# Edits to a nanobody against a Streptomyces winged helix-turn-helix regulator

The target is a winged helix-turn-helix transcriptional regulator from Streptomyces.

Target sequence: MPERCPDPHTPRAPYMRVLDALTADIRAGKFAQGERIPSEAELCERHKVARETARRAVRVLRERGLVVTEWGKGTFVAGPAERGEDEHQDE

Starting nanobody, numbered sequentially: EVQLVESGGGLVQPGGSLRLSCAASGRTSDIDDMAWYRQAPGKGRELVAGITFDDLTKYADSVKGRFTISRDNAKNTLYLQMNSLRPEDTAVYYCVALIFGPGSRSPSSYVIIEYWGQGTLVTVSS

All structures and binding outcomes described here are computed predictions, not measurements.

## F100->T

Binder F100, in CDR3, rests against target G72, K73 and G74. With threonine in its place, predicted binding is far weaker, and the parent sequence is kept. The mutant cannot be placed reliably on the target, plausibly because a short side chain cannot cover this glycine-rich stretch as a flat ring does.

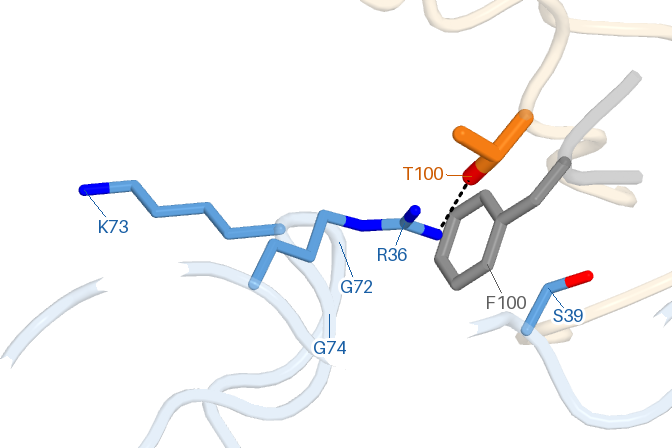
F100->T, with the old side chain in gray, the new one in orange and target residues, including G72, K73 and G74, in blue. In every panel, a dashed line is a polar contact in that particular model; a bond that most other predictions lack is treated as absent in the text.

## L56->I

In CDR2, L56 touches target R62 and T69. Its isoleucine mutant ranks higher and becomes the parent sequence. I56 keeps both partners, while binder K58 gains contact with target W71. Binder I51 loses a backbone hydrogen bond to W71, and F53 leaves target E40. Branching nearer the backbone may seat the loop differently.

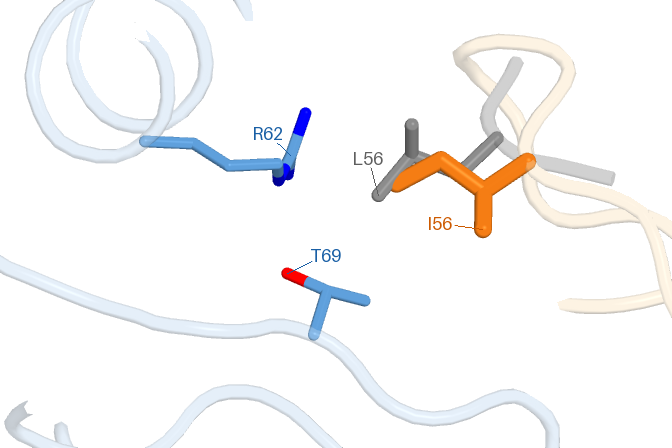
L56->I beside target R62 and T69.

## G50->Y

Tyrosine replaces G50, a CDR2 residue that only grazes target W71. The edit is predicted to destabilize the complex greatly and is dropped. No dependable binding mode emerges, suggesting that glycine leaves room the tryptophan needs.

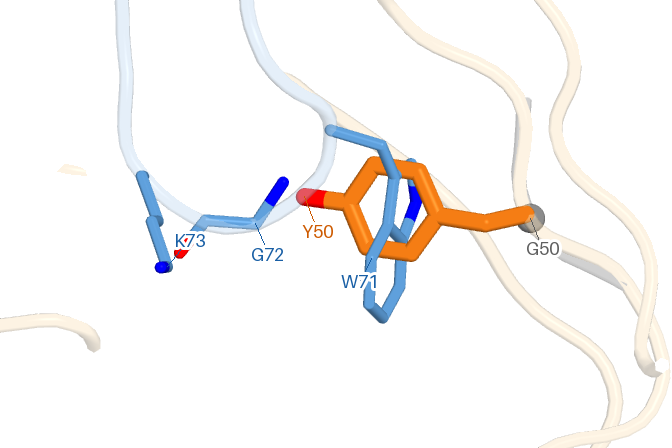
G50->Y overlaid on the parent pose, with target W71, G72 and K73.

## K58->F and Y110->Q

K58 in CDR2 lies against target W71, while Y110 in CDR3 contacts target R36 and hydrogen-bonds to the K73 backbone. Changed to phenylalanine and glutamine, respectively, they give a mutant that ranks far lower, and neither edit is kept. Its placement is uncertain. Crowding near W71 or poorer packing at R36 could be responsible.

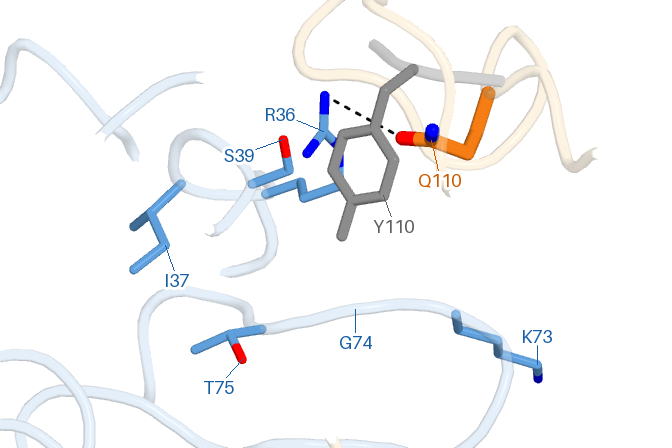
Y110->Q near target R36, S39 and K73.

## D33->V and F53->E

Valine replaces CDR1 D33, which touches target W71 and hydrogen-bonds to the G72 backbone, and glutamate replaces CDR2 F53, which lies against target R55. Predicted affinity decreases sharply, so the parent sequence stands. No convincing complex forms in the model. Valine's side chain cannot hydrogen-bond and glutamate offers arginine no ring, but these possible causes cannot be separated.

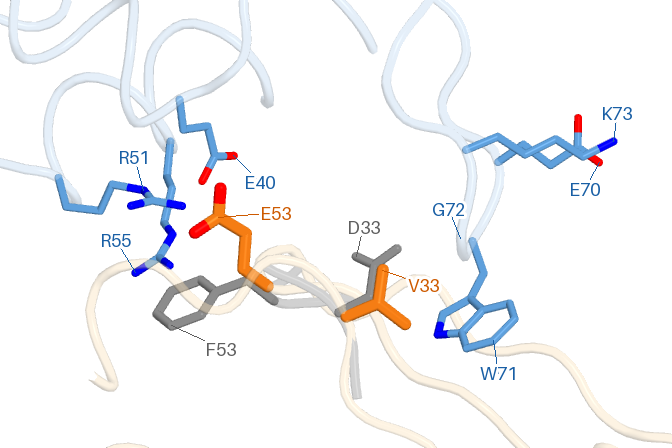
D33->V and F53->E overlaid on the parent pose, with target R55, W71 and G72.

## P102->K and S108->Y

Both edits fall in CDR3, where P102 brushes target E42 and S108 hydrogen-bonds to target E35. Predicted binding is essentially unchanged, and the pair is not adopted. K102 finds no lasting partner, and Y108 only skims target F31, E35 and R36. Both may remain largely exposed to solvent.

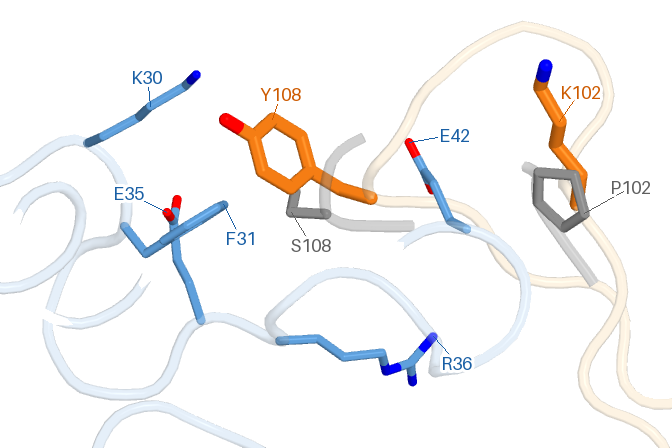
P102->K and S108->Y with target F31, E35, R36 and E42.

## F53->Y and S108->T

This mutant adds a hydroxyl to F53, which contacts target R55, and a methyl to S108, which hydrogen-bonds to target E35. The pair is predicted to stabilize the complex and is carried forward.

Y53 stays against R55, while T108 meets target F31, R36 and I37 and forms a backbone hydrogen bond to R36. Binder S29 also gains a backbone hydrogen bond to R55, and P102 settles against target E42. A closer CDR3 fit may contribute, although neither edit is tested alone.

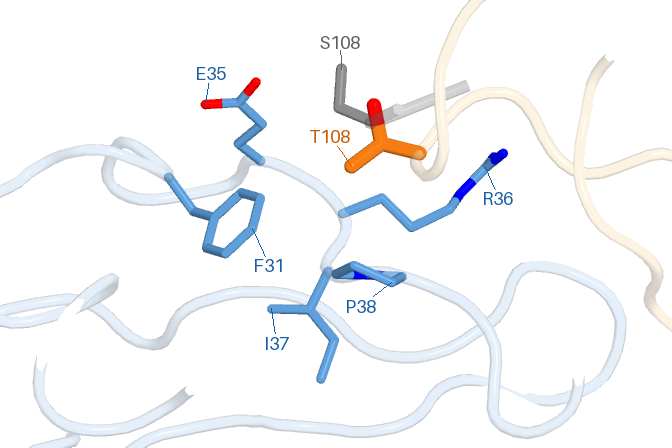
S108->T beside target F31, E35, R36 and I37.

## P107->H

CDR3 P107 now sits against target P38 and R46. The histidine mutant ranks about level with the parent sequence, which is retained. H107 contacts target F31, E35 and P38 and hydrogen-bonds to E35, but binder T108 loses its packing with target F31, R36 and I37. The gains and losses may cancel.

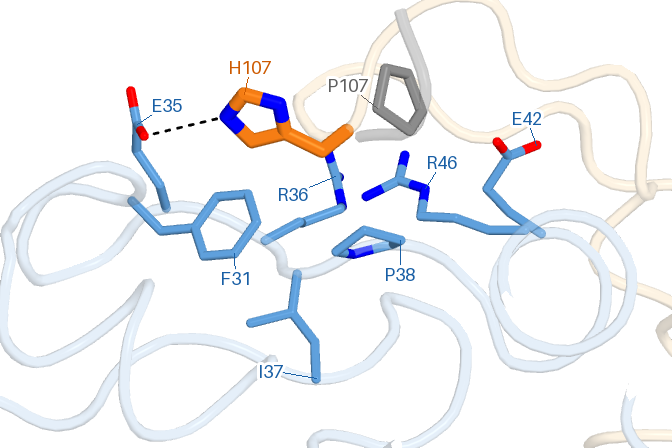
P107->H among target F31, E35, P38 and R46.

## Y110->P

Binder Y110 now spans target R36, P38, S39 and G74 and hydrogen-bonds to the backbones of I37 and S39. Proline leaves predicted affinity about the same and is not kept. P110 touches only R36, and binder P107 and T108 lose some packing. New backbone hydrogen bonds, from binder G101 to target S39 and from binder S104 to target E42, may compensate.

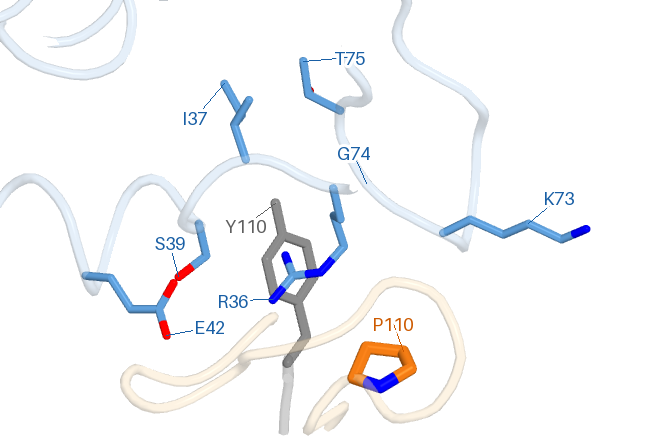
Y110->P with target R36, I37, S39 and E42.

## I51->F

I51 in CDR2 makes only glancing contact with target W71. Phenylalanine here makes predicted binding much weaker and is discarded. The mutant has no well-defined position on the target. So slight a contact does not explain the loss, though the ring might disturb the nanobody's own packing.

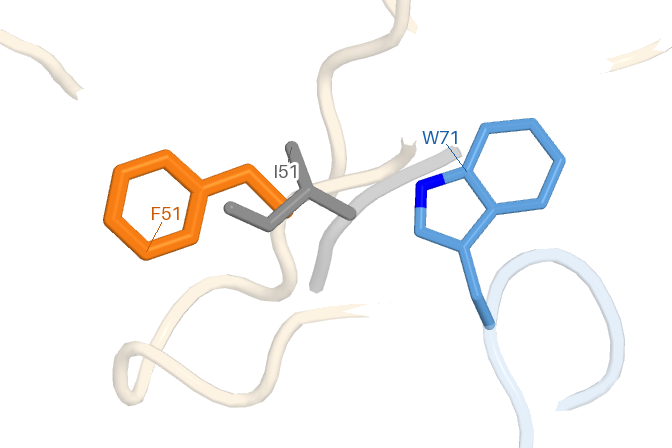
I51->F near target W71.

## D33->I

Binder D33, which contacts target W71 and hydrogen-bonds to the G72 backbone, is now changed alone, to isoleucine. The mutant ranks far lower, so aspartate stays. No reliable pose is found, consistent with a need for the hydrogen bond or an intolerance of branching near the backbone.

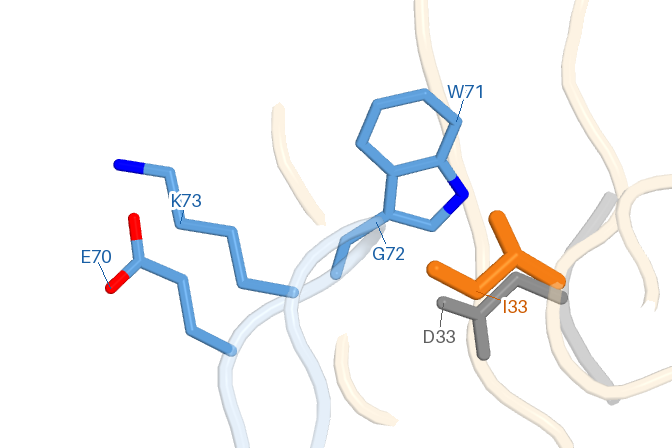
D33->I overlaid on the parent pose, with target W71 and G72.

## I56->L and G101->E

I56, against target R62 and T69, reverts to leucine, while CDR3 G101, lightly touching target S39 and A41, becomes glutamate. Predicted affinity decreases steeply, and both edits are rejected.

L56 keeps the same partners and E101 has no persistent one. Binder S29 loses its hydrogen bond to target R55, and Y110 leaves target P38. Leucine's earlier, lower rank suggests that the reversion contributes, and glutamate may also be unwelcome near acidic target E42.

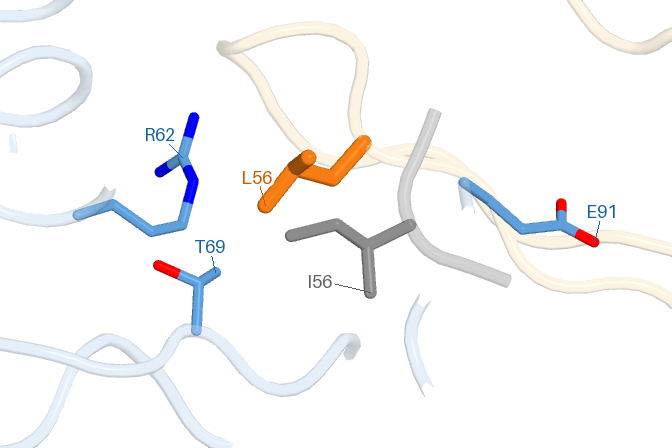
I56->L with target R62, T69 and E91.

## I56->Y

Tyrosine is next substituted for I56 at its contact with target R62 and T69. This is predicted to destabilize the complex severely, and isoleucine remains. Y56 retains only a faint contact with T69, and binder P102 comes away from target E42. The site probably suits a compact aliphatic group better than a long ring.

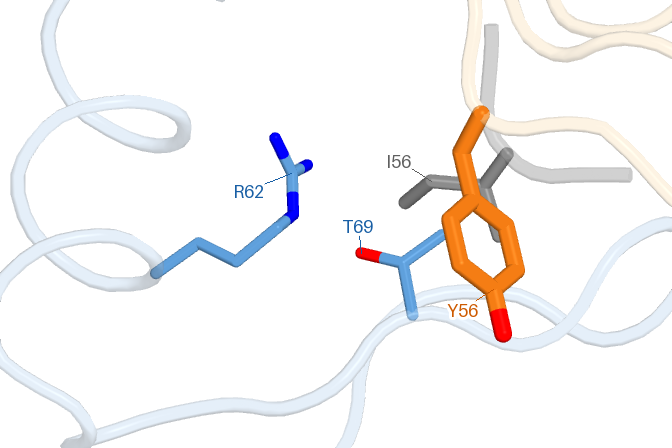
I56->Y beside target R62 and T69.

## I31->D

In CDR1, I31 hydrogen-bonds through its backbone to target R55. Predicted binding is far weaker with aspartate, which is not retained. Despite the nearby positive charge, the mutant does not dock convincingly. The hydrophobic side chain may support the loop shape that presents the backbone.

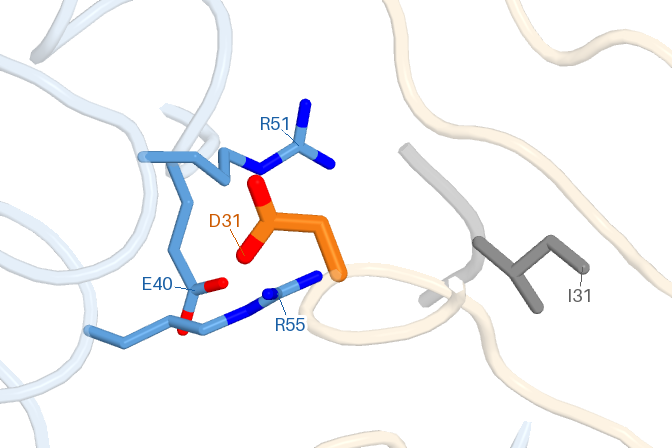
I31->D overlaid on the parent pose, with target E40, R51 and R55.

## D33->T and M34->F

These edits alter CDR1 neighbours: D33 touches target W71 and hydrogen-bonds to the G72 backbone, and the M34 backbone hydrogen-bonds to W71. The mutant ranks much lower and is set aside. Its binding mode is unresolved. Threonine may share the drawbacks of valine and isoleucine at 33, but F34 could also distort the fold.

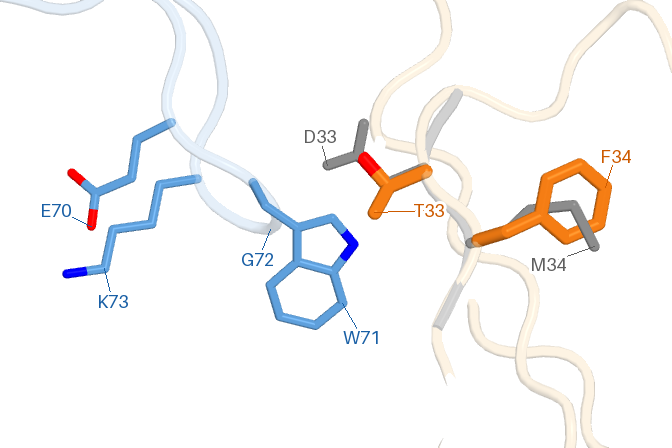
D33->T and M34->F overlaid on the parent pose, with target W71 and G72.

## D54->Q

CDR2 D54 forms salt bridges with target R59 and R62. On replacement by glutamine, predicted affinity decreases, and the parent sequence is kept. Q54 touches R59 and hydrogen-bonds to R62 and the target R55 backbone, while binder P107 loses contact with target P38. Neutral hydrogen bonds apparently do not make up for the charge pairing.

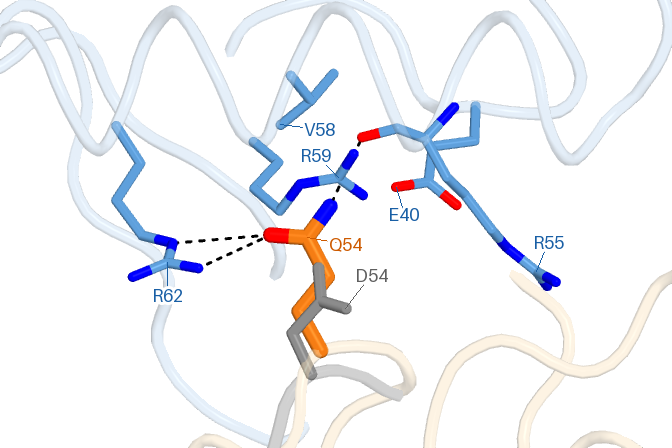
D54->Q among target R55, R59 and R62.

## L98->M

Methionine replaces CDR3 L98, which leans on target W71. The rank scarcely moves, and leucine is retained. M98 preserves the contact, suggesting that either hydrophobic chain can serve. Binder P107 and T108 lose some packing without evident cost.

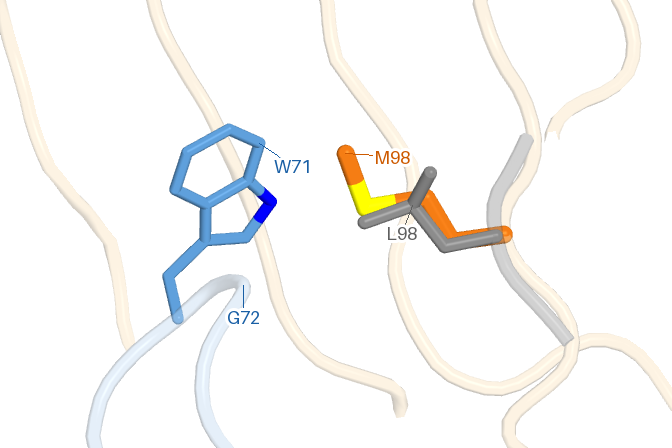
L98->M beside target W71 and G72.

## Y110->L

Leucine replaces binder Y110, removing the ring that contacts target R36, P38, S39 and G74 and the hydrogen bonds to the I37 and S39 backbones. Predicted binding is stronger, and this mutant becomes the parent sequence.

L110 nestles against target R36 and K73. Binder G101 gains a backbone hydrogen bond to target S39 and P102 reaches target E45, while F100 leaves target G74 and T108 leaves target I37. Leucine may let the loop settle, as proline seems to, while also reaching the aliphatic part of K73.

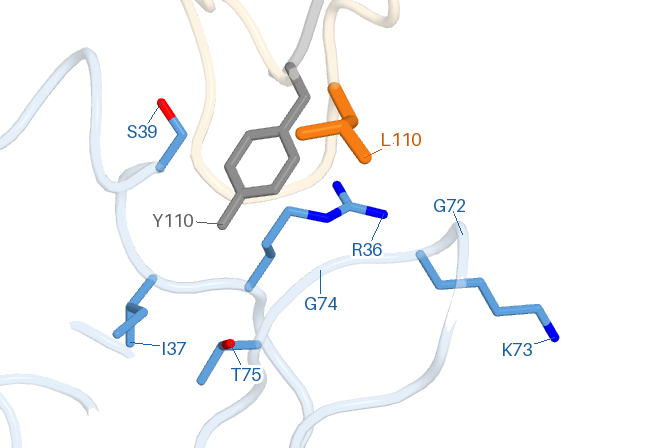
Y110->L with target R36, S39, K73 and G74.

## P107->S

Binder P107 now makes a backbone hydrogen bond to target R36. With serine, predicted affinity holds roughly steady, and the edit is not adopted. S107 instead lies against target E35. Together with the histidine result, this suggests a tolerant position.

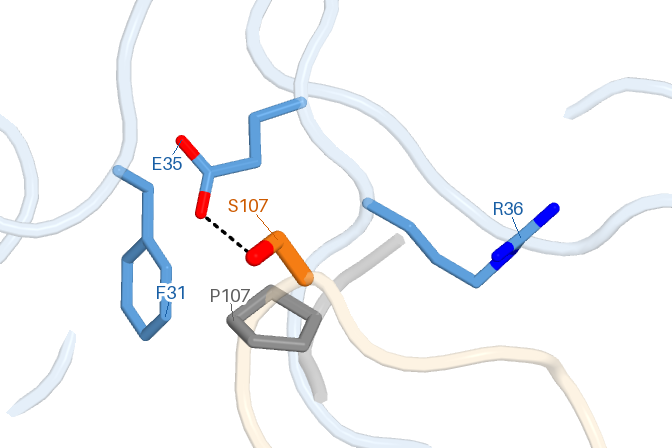
P107->S near target F31, E35 and R36.

## F53->Y, L56->I, S108->T and Y110->L combined

The best design carries these four edits, ranks far higher than the starting nanobody and has a confidently predicted interface.

Final sequence: EVQLVESGGGLVQPGGSLRLSCAASGRTSDIDDMAWYRQAPGKGRELVAGITYDDITKYADSVKGRFTISRDNAKNTLYLQMNSLRPEDTAVYYCVALIFGPGSRSPTSLVIIEYWGQGTLVTVSS

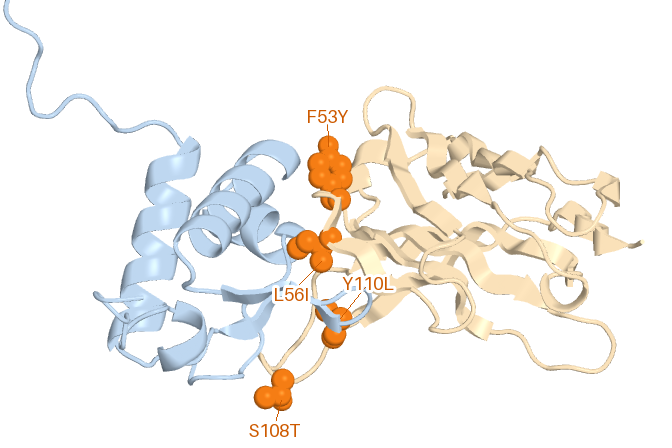
The final complex, with the target in pale blue, the binder in pale orange and side chains that differ from the start as orange spheres.

The predictions favor a binder that surrounds target W71, here with D33, A35, Y37, L47, T52, K58 and L98. Nearby, they favor glycine at 50, aspartate at 33 to hydrogen-bond to target G72, and an aromatic ring at 100 to cover it. Leucine or methionine serves at 98.

Along the target's arginine-rich helix, the preferred design pairs D30 and D32 with target R51 and an acidic residue 54 with target R59 and R62. It also sets an aromatic residue 53 against target R55 and isoleucine at 56 against target R62 and T69. In CDR3, leucine is favored at 110, while residues 107 to 109 hold target R36 through their backbones, and 107 accepts varied side chains.

The predictions argue against bulky rings at binder positions 50, 51 and 56, beta-branched residues at 33, aspartate at 31, threonine at 100 and loss of the negative charge at 54.